The target is nitrogen regulatory protein P-II from Sphingomonadales, a member of a family of signalling proteins that regulate nitrogen metabolism. The site combines a largely nonpolar helical surface with neighbouring strands and loops that carry several charged residues.

Target sequence: MIETTPRERIEVLVDAPLAPRLADMAEAAGITGHTLIRTESGRGRHGDWSEDLISGATAKYIFLTIANPDRAETFLQMIAPLLDSHGLVVLRSTVDVIRPERF

Starting binder, a 93-residue helical minibinder: MSVEERGEEMIKKVDKILGDHLEAILKYKNDPKKWREKKKELLKKYRKGLKEIRKIIEEVKKKSDDKELLIKLFEYAEAAEKDIKEIEEQLAQ

A model of the two together, with the target as the first chain:
């Protein structure tokens, strides 16, 4: 039997130059790790994006982290003012993790 | 200084403006008068940075084969452009 532990999974869709700033904020919230997933393309309310549109649109990343509820809440409160100003798309879900020592 | 080094230096300059912008949003969220003043200051920085990074983009296109650098320069220029437009809209209200 594989034991699991619930944690908070946070995903933030963000312009590529701002992704390092989200990493800094997550670290300040006590979150020790993250993954940046570069998106190939997409469509949002304000238009399309693609990694191959070098002169037309900024590439977007999904900033992915998994953290305990307290750290997740701290991080979400830190980025809340940016939701309107920078159009962040933020998802939160509860997930079960295997080997949770660092989440 | 090589064109590539000037390109990387310009990326750092625009990245600093992006960081200052995010810090100001967090710092002045409850002080609309100071936030409006800070937006005007940021707008000046962004406009100068966008003008400079566009010049270095043209130099890198002509003098360098470093495609990764060129892509990064475009990404930062686009980010500055979006923030200028957003700040201009906010100041017009």
């Amino acid at each position: 039997m594989i034991e699991t532990t619930p944690r908070e999974r946070i995903e933030v869709l963000v312009d590529a130059p701002l992704a390092p700033r989200l990493a800094d904020m997550a670290e300040a919230a006590g979150i020790t790790g993250h993954t940046l997933i570069r998106t190939e393309s997409g469509r949002g309310r304000h238009g399309d994006w693609s990694e191959d549109l070098i002169s037309g649109a900024t590439a977007k990343y999904i900033f992915l982290t998994i953290a305990n509820p307290d750290r997740a809440e701290t991080f979400l409160q830190m980025i809340a003012p940016l939701l309107d100003s920078h159009g962040l798309v933020v998802l939160r879900s509860t997930v079960d993790v295997i080997r949770p020592e660092r989440f | 200084m090589s064109v590539e080094e000037r390109g990387e230096e310009m990326i750092k300059k625009v990245d600093k403006i992006l960081g200052d912008h995010l810090e100001a949003i967090l710092k002045y969220k409850n002080d609309p008068k100071k936030w409006r003043e800070k937006k005007k200051e940021l707008l000046k920085k962004y406009r100068k940075g966008l003008k400079e990074i566009r010049k270095i983009i043209e130099e890198v296109k002509k003098k360098s084969d470093d495609k990764e650098l060129l892509i990064k320069l475009f990404e930062y220029a686009e980010a500055a452009e979006k923030d200028i437009k957003e700040i201009e809209e906010q100041l017009a209200q």

All structures and outcomes here come from computation, and none has been measured in the lab.

The binder engages through helices 1 and 3. On helix 1, D15 forms a salt bridge with target R21, while L22, I25 and L26 cover the patch around target P81 and L82. Helix 3 runs past target P17 and the loop spanning I54 to T58. Every mutation is in the binder, and each mutant is built from and compared with the incumbent, the top-ranked design at that point.

E86->I leaves the ranking about where it was. Glutamate and isoleucine alike only graze target S85 from this position on helix 3, so the swap seems to have little to act on in this pose. The starting design stays.

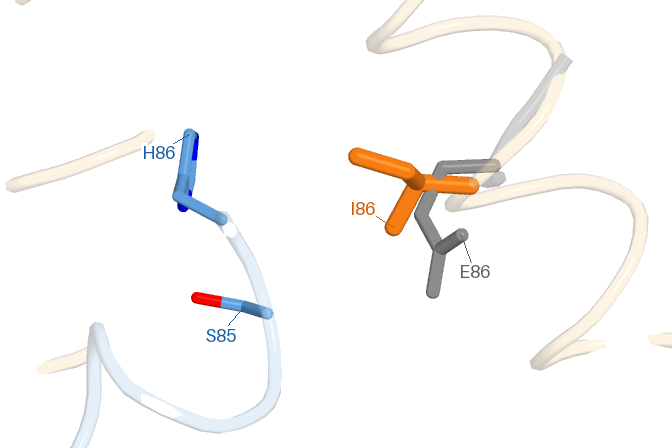
E86->I near target S85 and H86, with the old side chain in gray, the new one in orange and target residues in blue. Only one of the repeated predictions is pictured each time, with dashes for its possible hydrogen bonds; the text counts only contacts that most of the models share.

I25->A ranks better and becomes the incumbent. The isoleucine on helix 1 rests against target P81 and L82, whereas alanine only brushes that patch. The pose shifts: binder H21 now lies against target H86 and hydrogen-bonds to it, and binder L18 reaches target P17. The larger side chain may have been holding the helix away from a better seating.

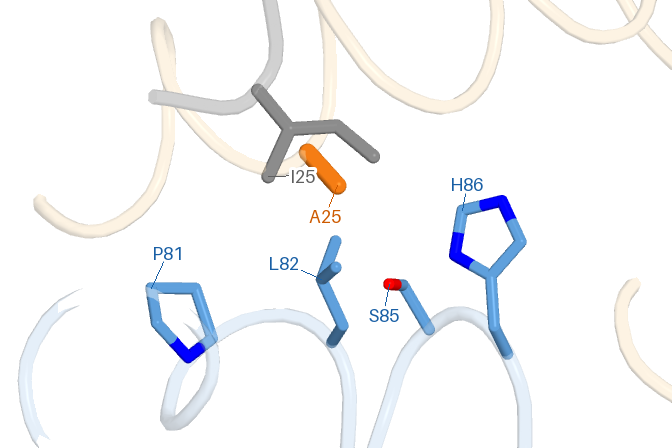
I25->A beside target P81, L82, S85 and H86.

A79->K is strongly disfavored by the calculation and is dropped. The alanine on helix 3 sits against target D15 and P17, and with lysine there the complex can no longer be placed reliably. A nearby aspartate might look inviting, but a charge is probably hard to accommodate in this close approach to a proline.

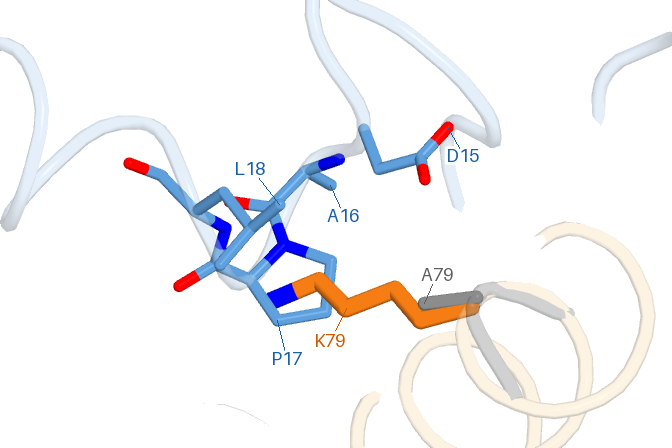
A79->K laid onto the earlier design's pose, with target D15, A16, P17 and L18.

K85->L makes no appreciable difference to predicted affinity. Leucine turns the lysine's glancing approach to target H46 into a real contact, but this outlying part of helix 3 apparently gains little from it. K85 is retained.

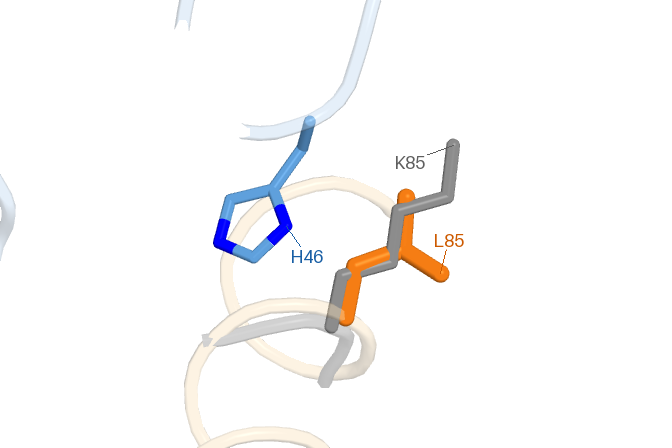
K85->L next to target H46.

L22->I is predicted to strengthen binding and is carried forward. Isoleucine keeps the leucine's contacts with target R21 and L82 and adds target L18, so its branching seems to suit this hydrophobic surface. Helix 3 adjusts too, with binder F74 moving from target D52 to L53 and G56, and binder E75 reaching target T58.

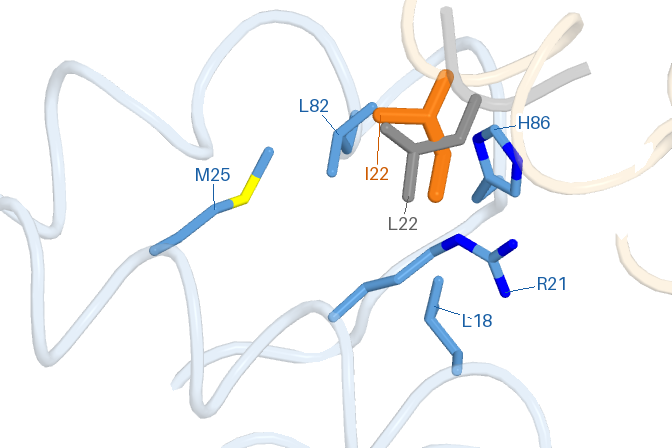
L22->I among target L18, R21, M25, L82 and H86.

With F74->M, predicted affinity decreases. The phenylalanine on helix 3 lies over target L53 and G56, while methionine meets D52 instead. A flat ring plausibly covers a glycine-containing stretch of loop better than a thin, flexible chain does. F74 stays.

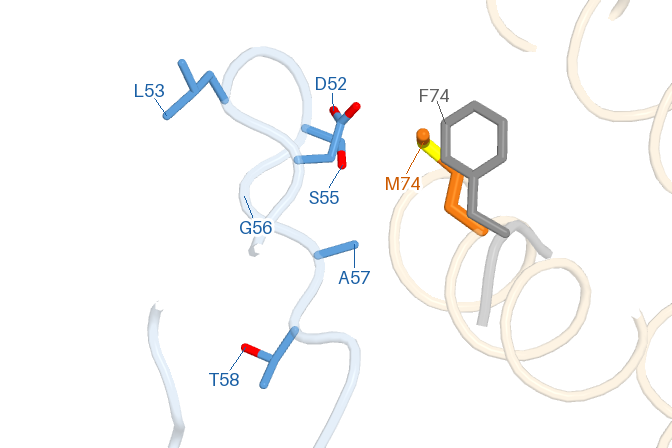
F74->M against the target loop from D52 to T58.

D83->H ranks far worse and is discarded. Histidine makes fuller contact with target H86 than the aspartate does, but elsewhere on helix 3, F74 loses target L53 and G56 and E75 loses target A16. The ring may disturb the seating of the helix, although the contacts do not fully explain so large a drop.

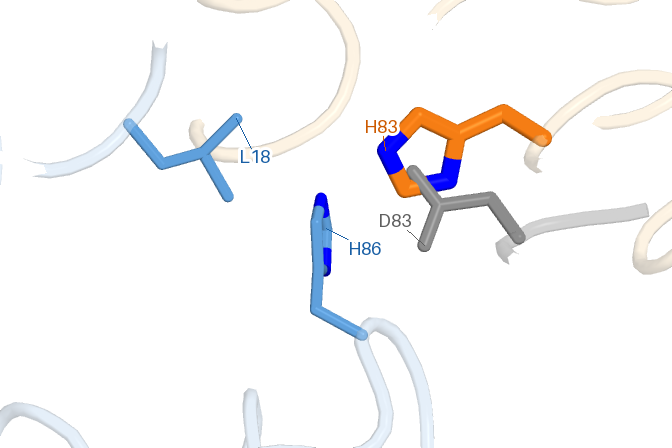
D83->H near target L18 and H86.

E75->D is disfavored, leaving the incumbent in place. Glutamate spans target A16, P17 and T58. Aspartate, with the same charge but one carbon fewer, keeps A16 and P17 and misses T58, and binder F74 and I22 also lose contacts. Reach appears to matter at this spot on helix 3.

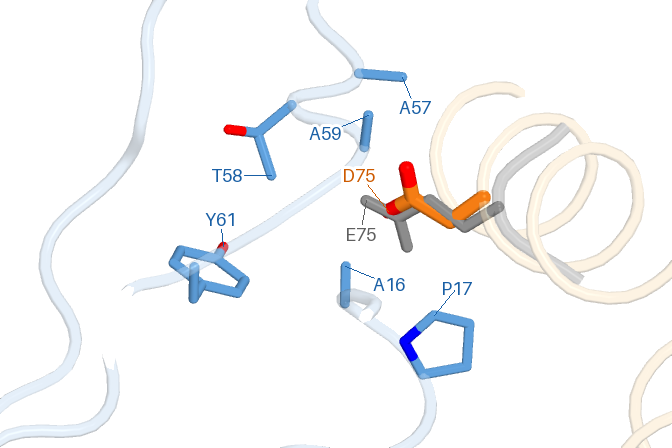
E75->D with target A16, P17, A57, T58, A59 and Y61.

L18->A + L26->R ranks far below the incumbent, and neither is kept. On helix 1, binder L18 lightly meets target P17 and R21, and L26 leans on target P81. The mutant yields no dependable model of the complex. Trimming one leucine and charging the other could each spoil a nonpolar surface, and their effects cannot be separated.

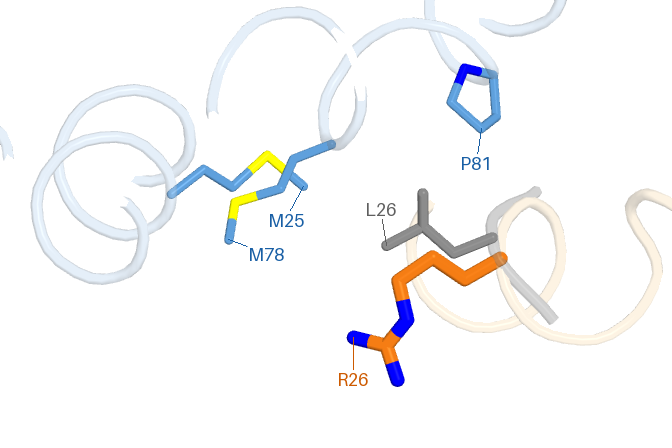
L26->R laid onto the earlier design's pose, near target M25, M78 and P81.

D15->E is predicted to weaken binding. The binder's aspartate holds target R21 through a salt bridge and a backbone hydrogen bond, while glutamate finds no lasting partner. The charge is unchanged, so this pairing probably depends on the shorter side chain's geometry. Aspartate remains.

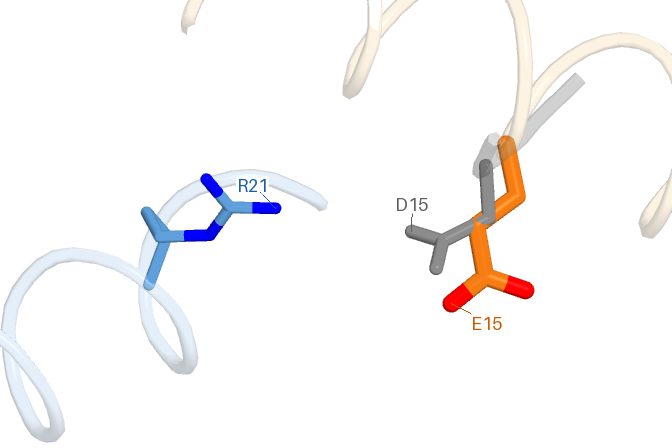
D15->E opposite target R21.

F74->Q + D83->P brings a large fall in predicted affinity and is set aside. Glutamine gives up the ring's hold on target L53 and G56, and proline loses the aspartate's faint contact with target H86. Neither engages the target consistently. Proline may also distort helix 3, but either mutation could account for the result.

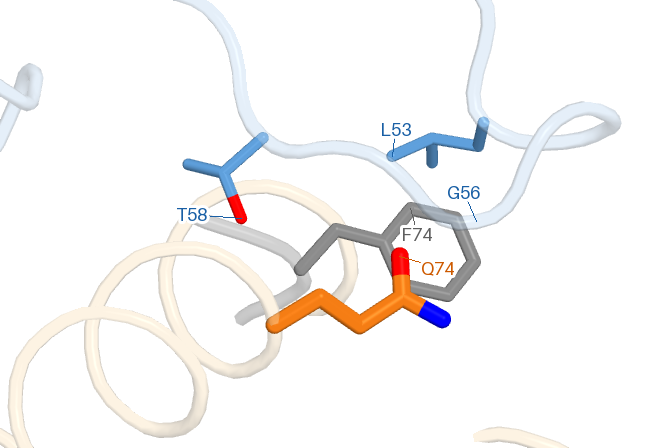
F74->Q near target L53, G56 and T58.

F74->L ranks worse, so phenylalanine stays again. Leucine touches target A57 in place of L53 and G56, and binder E75 and E78 lose interactions with target T58. Taken with the methionine result, this suggests that the loop prefers a broad aromatic face and that hydrophobicity alone is not enough.

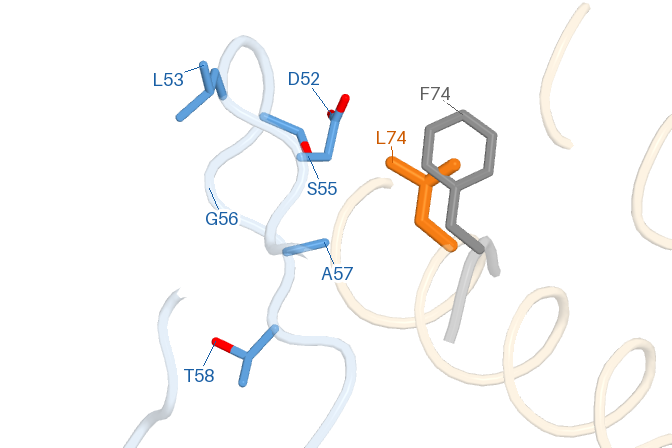
F74->L beside target D52, L53, S55, G56, A57 and T58.

For L18->Y + E89->D, predicted affinity goes down, and the incumbent stands. Tyrosine on helix 1 meets target P17 more fully than leucine does. Near the end of helix 3, however, aspartate loses the glutamate's salt bridge to target R45 and only skims H46. The lost ion pair is a plausible cause, though the tyrosine may contribute.

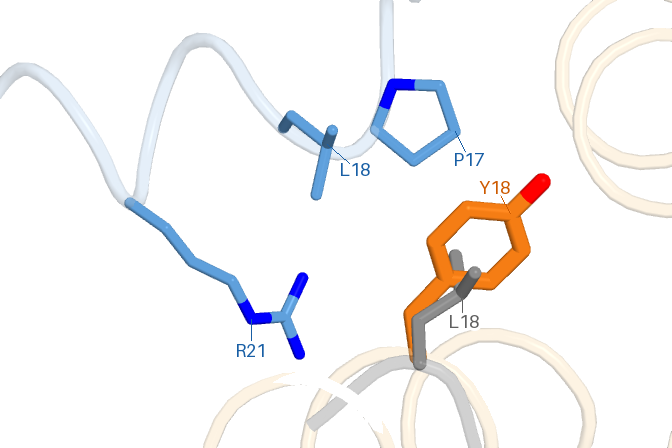
L18->Y with target P17, L18 and R21.

E89->K is also disfavored by the calculation and is not adopted. It replaces the salt bridge to target R45 with a slight contact between like charges, and binder F74 and E75 lose loop contacts. Both substitutions at position 89 fit the idea that R45 needs an acid long enough to reach it.

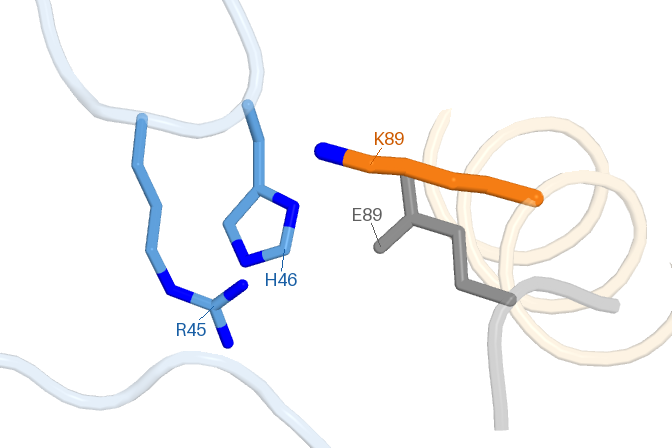
E89->K facing target R45 and H46.

E86->I, applied to the current incumbent, ranks better and is kept. In this pose the glutamate forms a salt bridge with target R45 and a hydrogen bond to H46. Isoleucine gives up both and nestles against target H46 and H86. Nonpolar contact with these histidine rings seems to be worth more, especially with binder E89 available for R45. The same mutation was neutral at the start, probably because this position then hardly reached the target.

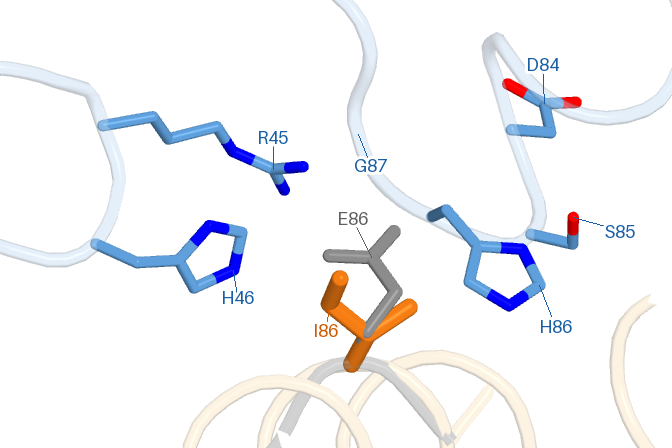
E86->I among target R45, H46, D84, S85, H86 and G87.

A79->M has no clear effect on the ranking, so alanine stays. Methionine makes firmer contact with target D15 and P17, and binder E78 and K85 pick up contacts, all without evident benefit. Its tolerance hints that lysine's problem here was more charge than size, although the two were tried in different backgrounds.

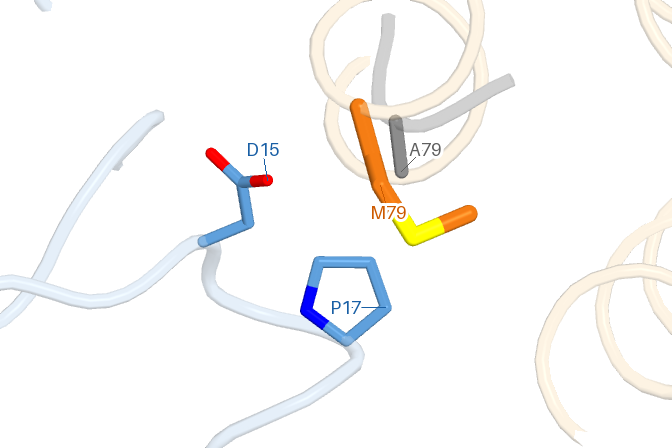
A79->M against target D15 and P17.

E75->K + E78->P is favored by the calculation and takes over as incumbent. Lysine keeps target A16, lets go of P17 and T58, and forms a hydrogen bond to Y61. Proline abandons the glutamate's contact with target A57 and its hydrogen bonds to T58, remaining only lightly in touch with A59. The lysine's reach may help, or proline may reshape helix 3 against the loop, but neither mutation is tested alone.

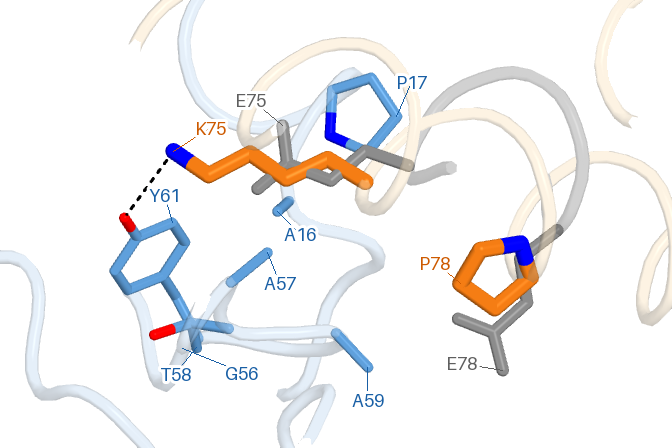
E75->K + E78->P with target A16, P17, G56, A57, T58, A59 and Y61.

That mutant is the best overall. It carries L22->I + I25->A + E75->K + E78->P + E86->I, ranks far better than the start, and has a confidently predicted interface.

Final sequence: MSVEERGEEMIKKVDKILGDHIEAALKYKNDPKKWREKKKELLKKYRKGLKEIRKIIEEVKKKSDDKELLIKLFKYAPAAEKDIKIIEEQLAQ

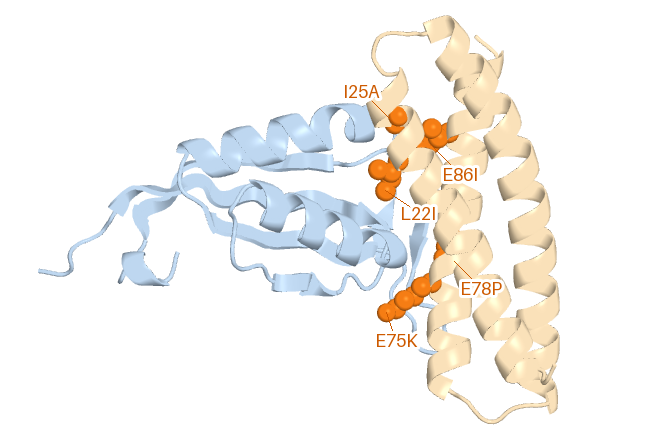
The final complex, with the target in pale blue, the binder in pale orange and side chains that differ from the start as orange spheres.

On helix 1, the predictions favor aspartate at 15 to pair with target R21, and isoleucine at 22 against target R21, L82 and H86. A small residue at 25 appears to let binder H21 settle onto target S85 and H86. The leucines at 18 and 26 cover target P17 and P81, though they were never varied alone.

On helix 3, they favor phenylalanine at 74 against the target loop, where it finally rests on D52 and S55, and a long side chain at 75, with lysine reaching target Y61 when paired with proline at 78. Position 79 suits an uncharged residue beside target P17. Binder K82, never varied, pairs with target D15. Further along, isoleucine is preferred at 86 against target H46 and H86, and glutamate at 89 for target R45.

The calculations argue against lengthening the acid at 15, shortening those at 75 or 89, replacing the ring at 74, and placing lysine at 79 or 89 or histidine at 83. Extra contact alone, as from leucine at 85 or methionine at 79, brings no clear predicted gain.